Client: My target is an MPN domain-containing protein from Chloroflexota, possibly just one domain of it. Its sequence is: MLIISKKTAEEIIKHARDDIPNECCGILAGTENLVRGHWRVSNAEASPYRYRMDPKEFLNVNYVVEENNWEILAFYHSHTKTEAYPSDTDVRLARLVDWPGAYYLLVSLMSPESPVIRGFCITDNGVDEITIEIR

The binder is a 118-residue nanobody that starts as: QVQLQESGGGLVQAGGSLRLSCAASGYAVSDLAVGWYRQAPGKEREFVAAILRRGTKFYADSVKGRFTISRDNAKNTVYLQMNSLKPEDTAVYYCAARRRGDGGTLYWGQGTQVTVSS

Co-folded model of the target and the binder:
């Protein structure tokens, strides 16, 4: 389970919309299951179909996370034309990143008037959806 | 106060290897985030690699697969193993450290020259 504020959920959706036609990506961090900070990260692929976080920006987020004694709780990215479910490519990339304890959030703009956020645990054993609680 | 001393630079032929060392004093390296940066003539200083306090490692795309960052807590030293060196890797290499609670301040070493001949 991951707990995010209403403001954070709105910012993730705004980020996804701002970056159309490209996929956006970003990072959520905090303590235990509670998100306390979020960051937009540049998509180094600049693509409507793929994402890759800019390595320098990712490193800089980690400096802030360490400064606050937080953990990275989730990575997020958007799908501009498909549902909020990880693609085969997303699963392979998640397994390569192999960030213990992090969830993967998908923001779908397939229905632009009704954006969808879903969260997943991605392991070698598969993809399991998690509960996202918006407070 | 964190003090850093780089060593291990030099002249090497393309395809060769070097290992840079960043010896820290004044603070335990296990409590630092340490990075390597480089600056070629006429270019801005660029990120190369970093190791965080928790051991997580980061690499610039240009060096991933060729360079390896590591840390030896007993020697209070961070290493950059540079393999398959290219002329484009020619630069002054700097290590930099930051500690928690320092507002993001970077403590820089003096730099060590790496020259890769073709």
């Amino acid at each position: 389970m991951l707990i995010i504020s209403k403001k954070t959920a709105e910012e993730i959706i705004k980020h996804a919309r701002d970056d159309i036609p490209n996929e956006c990506c970003g990072i959520l961090a905090g303590t235990e299951n509670l998100v306390r900070g979020h960051w937009r990260v540049s998509n180094a692929e600049a693509s409507p179909y793929r994402y890759r976080m800019d390595p320098k920006e990712f490193l800089n987020v980690n400096y802030v996370v360490e400064e606050n004694n937080w953990e990275i709780l989730a990575f997020y990215h958007s799908h501009t034309k498909t549902e909020a479910y990880p693609s085969d490519t997303d699963v392979r990339l998640a397994r390569l990143v192999d960030w213990p304890g992090a969830y993967y959030l998908l923001v779908s703009l397939m229905s632009p008037e009704s954006p969808v956020i879903r969260g997943f645990c991605i392991t070698d054993n598969g993809v399991d959806e998690i509960t996202i609680e918006i407070r | 106060q964190v003090q850093l001393q780089e060593s291990g630079g030099g002249l090497v032929q393309a395809g060769g290897s070097l290992r840079l060392s960043c010896a820290a004093s004044g603070y335990a390296v296990s409590d630092l985030a340490v990075g390597w940066y480089r600056q070629a003539p006429g270019k801005e200083r660029e990120f190369v690699a970093a190791i965080l306090r928790r051991g997580t490692k980061f690499y610039a795309d240009s060096v991933k697969g060729r360079f390896t960052i590591s840390r030896d807590n007993a020697k209070n030293t961070v290493y950059l193993q540079m393999n398959s060196l290219k002329p484009e890797d020619t630069a002054v290499y700097y290590c930099a450290a930051r500690r928690r609670g320092d507002g993001g301040t970077l403590y820089w070493g003096q730099g060590t020259q790496v020259t890769v001949s073709s």

Which part of the target are we discussing?

Consultant: The site takes in a helical stretch from P55 to E67, the nearby R52, N69 and E71, and a mostly looped segment from V97 to P100. Numbering is sequential along each chain and follows no antibody scheme. Every structure and binding effect here comes from computation, not measurement.

Client: Is L52P/R53G, in the binder's CDR2, predicted to be a favourable change?

Consultant: No, it is predicted to be unfavourable. Neither this mutant nor the start settles into a reliable pose, so contacts cannot explain the result.

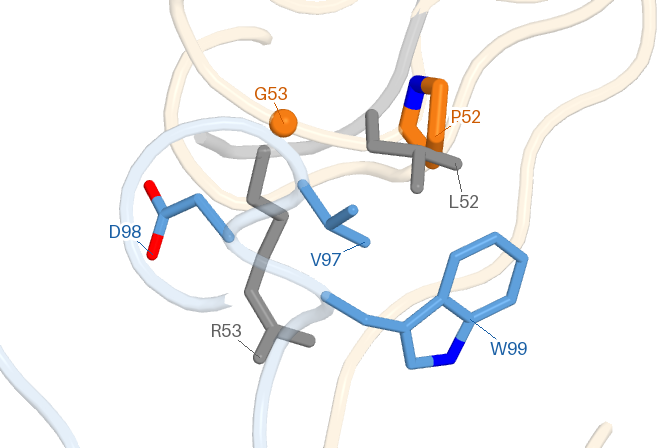
L52P/R53G with target V97, D98 and W99, showing old side chains in gray, new ones in orange and target residues in blue. Dashes in these pictures mark polar contacts in a single prediction; a bond that most other predictions lack is treated as absent in the text.

Client: Is the starting binder improved by R98V, in CDR3?

Consultant: It appears not; predicted binding worsens. A long, positive side chain becomes a short, hydrophobic one, but the binder's placement stays uncertain and so does the cause.

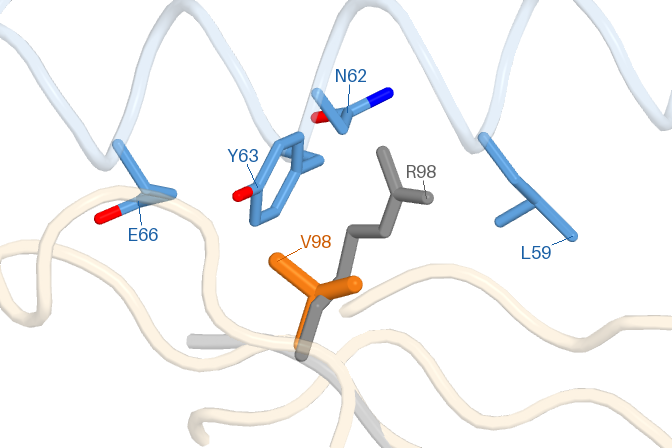
R98V with target L59, N62, Y63 and E66.

Client: Predict the direction in which R98W/G101Y shifts affinity.

Consultant: Downward; affinity is expected to drop. Two new aromatic rings in CDR3 still give no dependable pose, and their effects cannot be separated. The start remains the current lead.

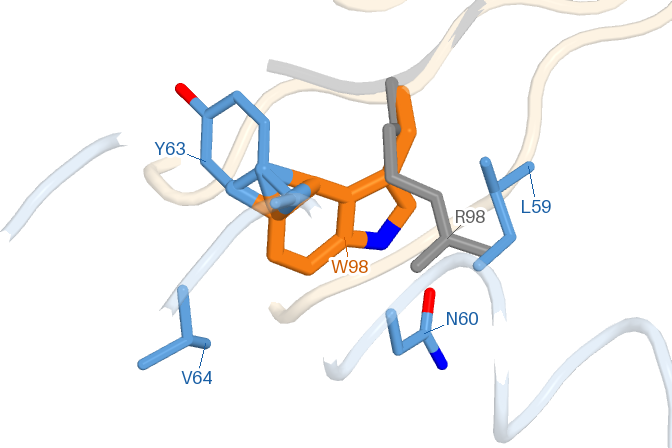
R98W with target L59, N60, Y63 and V64.

Client: Could you say whether L106F, also in CDR3, is favourable?

Consultant: Yes, the prediction is favourable, and this mutant becomes the current lead. A credible pose emerges, with binder F106 resting against target Y63. Phenylalanine plausibly gives the tyrosine ring a broader, flatter partner than leucine does.

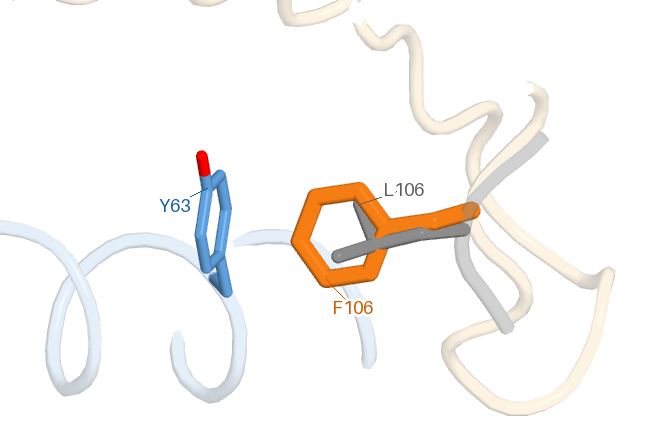
L106F with target Y63.

Client: Does F58L, in CDR2, improve the current lead?

Consultant: It appears so, with a large predicted gain, and the edit is kept alongside L106F. Both the old phenylalanine and the new leucine lie against target F58 and L59. The differences are elsewhere: binder L52 moves from target L59 to W99, binder R53 forms a salt bridge with target E71, and binder R54 hydrogen-bonds to the backbone of target P100. I infer that the smaller leucine fits this hydrophobic patch better, letting CDR2 settle against the target's loop.

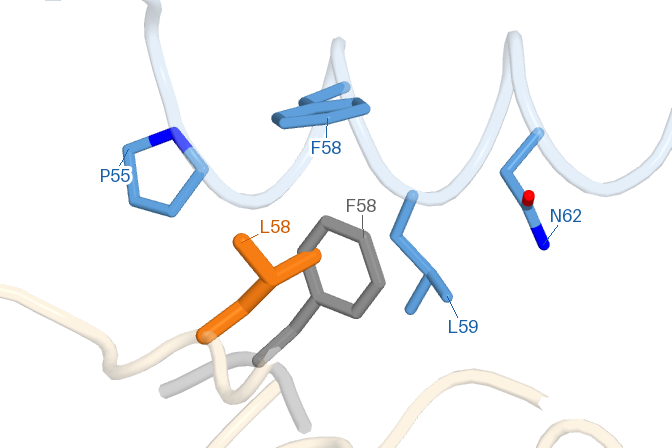
Binder F58L with target P55, F58, L59 and N62.

Client: Which way does R54D, in CDR2, move predicted affinity?

Consultant: Sharply downward. Binder R54 pairs with target E71, lies against W99 and hydrogen-bonds to the P100 backbone; with aspartate, the binder has no reliable pose. Aspartate is probably too short for those contacts, and its negative charge may repel E71. R54 stays.

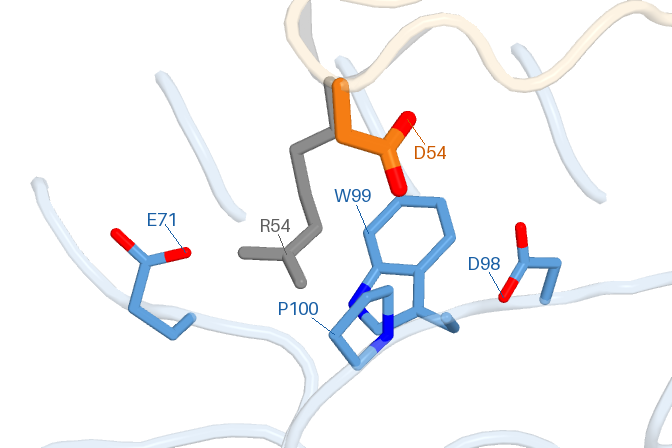
R54D with target E71, D98, W99 and P100.

Client: Is A33P/T56N, spanning CDR1 and CDR2, a favourable change?

Consultant: Yes, it is predicted to help, and both edits join the current lead. Binder P33 touches target Y63 as alanine does, and may stiffen CDR1. Binder N56 keeps threonine's contact with target W99 and adds a hydrogen bond to the V97 backbone, a good use of an amide side chain. The backbone of binder G101 also gains a hydrogen bond to target E67, while binder R98 and R100 lose their salt bridges to target E67 and E71, respectively. Neither edit can take the credit alone.

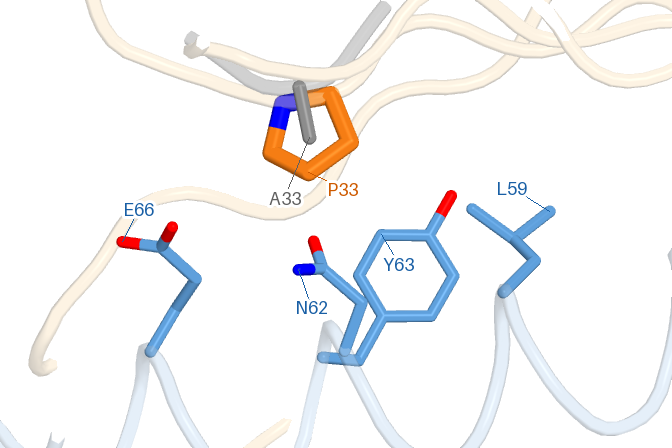
A33P with target L59, N62, Y63 and E66.

Client: Is the binder improved by R98P/G104D, in CDR3?

Consultant: It appears not; modelled binding is far worse. In the current lead, binder R98 rests on target Y63 and binder G104 grazes target E67, but the mutant cannot be placed with confidence. Proline may distort the loop, or aspartate may be repelled by E67.

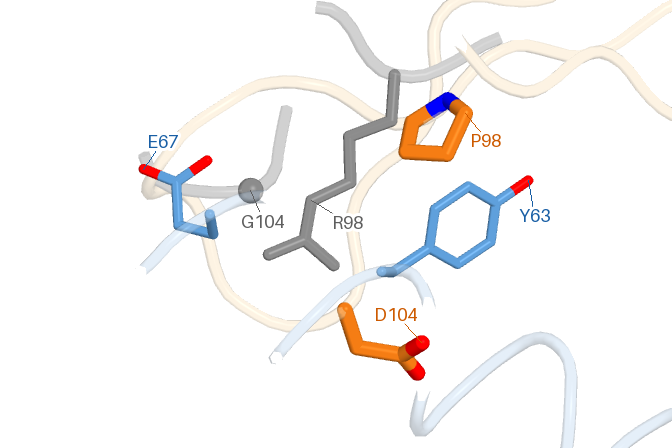
R98P/G104D with target Y63 and E67.

Client: Predict how L52S/R98L, in CDR2 and CDR3, shifts affinity.

Consultant: Downward; a large drop is predicted. Binder L52 sits against target N62 and W99, whereas serine hydrogen-bonds to E66 instead. Binder L98 keeps arginine's contact with target Y63 and adds N60. The pose shifts: binder L32, R53 and R54 gain contacts with target E66, while binder F47, R54 and N56 lose theirs with target K56, W99 and V97, respectively. Losing hydrophobic cover on W99 may be the cost, though either edit could contribute.

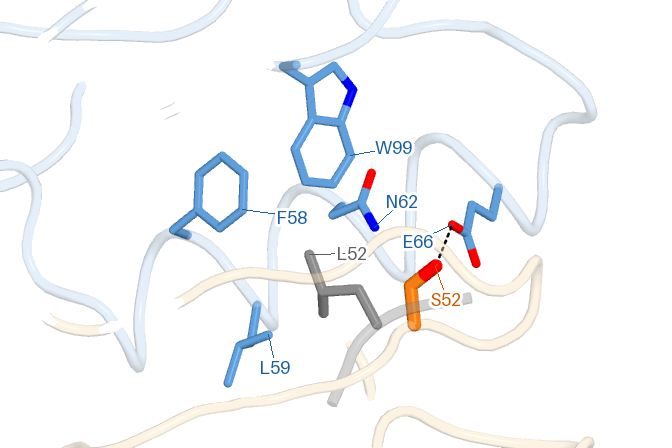
L52S with target F58, L59, N62, E66 and W99.

Client: Would L58F/G103A, in the same two loops, be favourable?

Consultant: No, the prediction is strongly unfavourable. The restored phenylalanine still meets target F58 and L59, but binder A103 has no lasting contact, where G103 makes a backbone hydrogen bond to target E67. The binder repositions, its F47 leaving target P55 and K56 and its L52 leaving target W99. New bonds from binder R53 to target E66 and binder R98 to target E67 do not compensate. This agrees with the earlier preference for leucine, although G103A may share the blame.

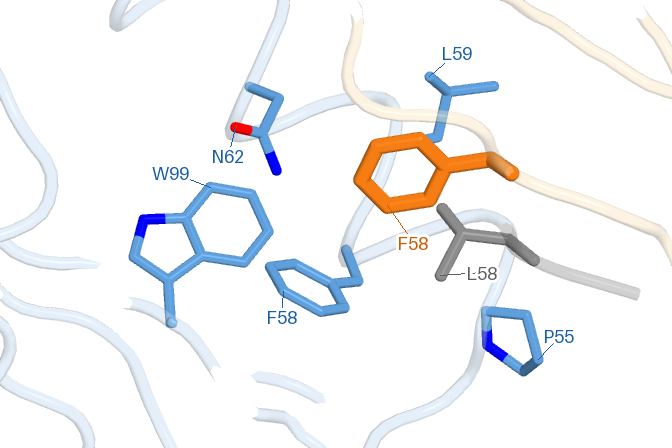
Binder L58F with target P55, F58, L59, N62 and W99.

Client: Does L58W alone improve the binder?

Consultant: It appears not; predicted binding falls steeply. Leucine's fit against target F58 and L59 gives way to an uncertain pose. Tryptophan is hydrophobic too, so its bulk is the likelier problem.

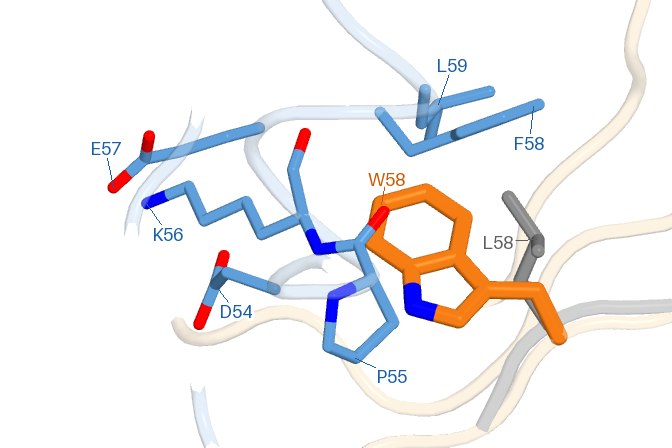
Binder L58W with target D54, P55, K56, E57, F58 and L59.

Client: In which direction does P33V, in CDR1, shift expected affinity?

Consultant: Downward, by a wide margin. Valine keeps proline's contact with target Y63 and adds E66, but the binder moves. Its Y37, R53 and L58 gain contacts with target Y63, N69 and N62, respectively, while its F47 loses target P55 and K56 and its A50 loses target L59. Proline's constrained backbone may help hold the binder in register along the helix.

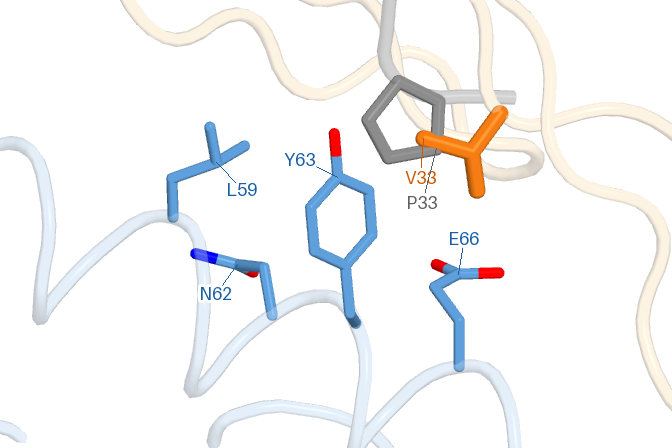
P33V with target L59, N62, Y63 and E66.

Client: Is L52I/L58T, within CDR2, a favourable change?

Consultant: No, it is computed to be much worse. The binder's L52 covers target N62 and W99, and its L58 covers target F58 and L59; the mutant has no trustworthy pose. Both replacements branch close to the backbone, and threonine is also shorter and more polar, so shape or polarity could be responsible.

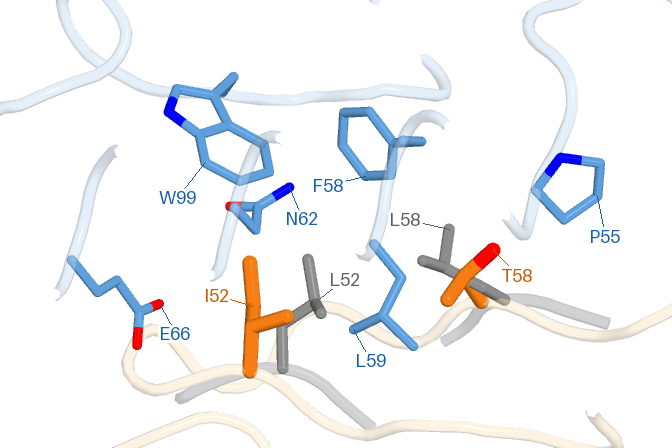
Binder L52I/L58T with target P55, F58, L59, N62, E66 and W99.

Client: Is the current lead improved by L52Q/L58R?

Consultant: It appears not; predicted binding worsens greatly. The same leucine contacts again give way to an undefined pose. Burying an amide and a charge against largely hydrophobic surfaces is probably costly, though the edits are not separated. Both leucines stay.

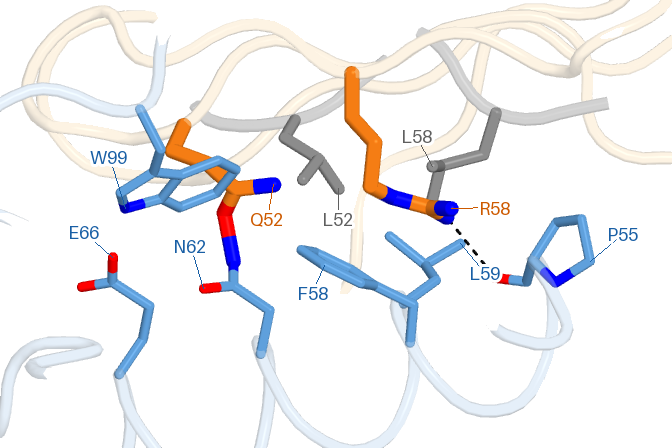
Binder L52Q/L58R with target P55, F58, L59, N62, E66 and W99.

Client: Predict which way Y59N/G103H, in CDR2 and CDR3, shifts affinity.

Consultant: Upward; affinity is expected to rise, and both edits are kept. Binder residue 59 only brushes target P55, as either tyrosine or asparagine. Binder H103 has no persistent contact, giving up glycine's backbone hydrogen bond to target E67, and binder G101 loses its bond there too. However, binder R98 regains its salt bridge with target E67, the binder's P33 backbone hydrogen-bonds to target Y63, and binder R100 bonds to the backbone of target E66. The edited residues' own contacts do not explain the gain, which may be indirect.

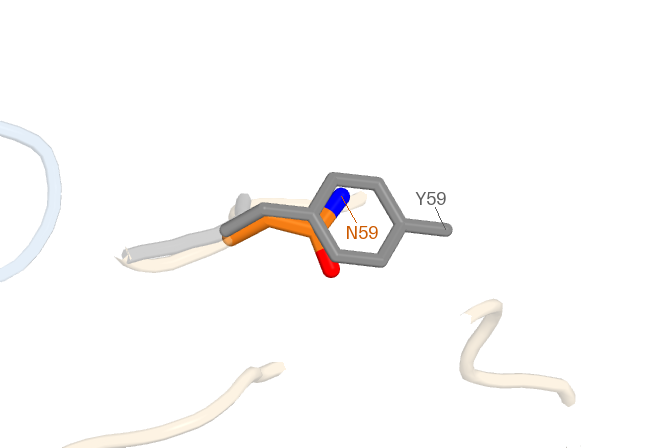
Binder Y59N, with no target residue near enough to be drawn.

Client: Which design comes out best overall?

Consultant: The one carrying A33P/T56N/F58L/Y59N/G103H/L106F, which has a confidently modelled interface and is predicted to bind far better than the start. Its sequence is: QVQLQESGGGLVQAGGSLRLSCAASGYAVSDLPVGWYRQAPGKEREFVAAILRRGNKLNADSVKGRFTISRDNAKNTVYLQMNSLKPEDTAVYYCAARRRGDHGTFYWGQGTQVTVSS

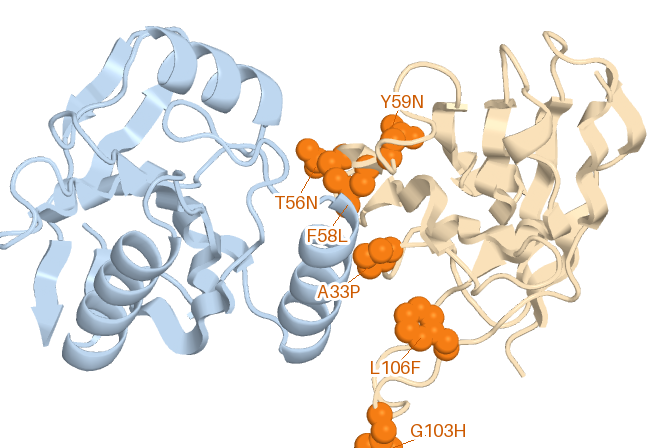
The whole final complex, with the target pale blue, the binder pale orange and side chains that differ from the start as orange spheres.

Client: So what does this target want from a binder?

Consultant: The predictions favour closely fitted hydrophobic contact along the helix. Binder position 58 does best with leucine against target F58 and L59, supported by binder A50 and the framework's F47. Target Y63 suits an aromatic ring at binder position 106 and proline at 33. Around target W99, the favoured binder residues are leucine at 52, plus arginine at 54 and asparagine at 56, which both hydrogen-bond to the target's backbone. The acidic target residues E66 and E67 are met by positive side chains, the binder's R53, R98 and R100.

The predictions argue against aromatic bulk at binder position 58, aspartate at 54 and valine at 33. Every mutant replacing binder R98 or L52 also fares worse, as do those with polar residues at 58, though the evidence on L52 and those polar residues comes only from paired edits. Avoid judging an edit by its own contacts alone: here, keeping or adding one can still go with a shifted pose and much weaker predicted binding.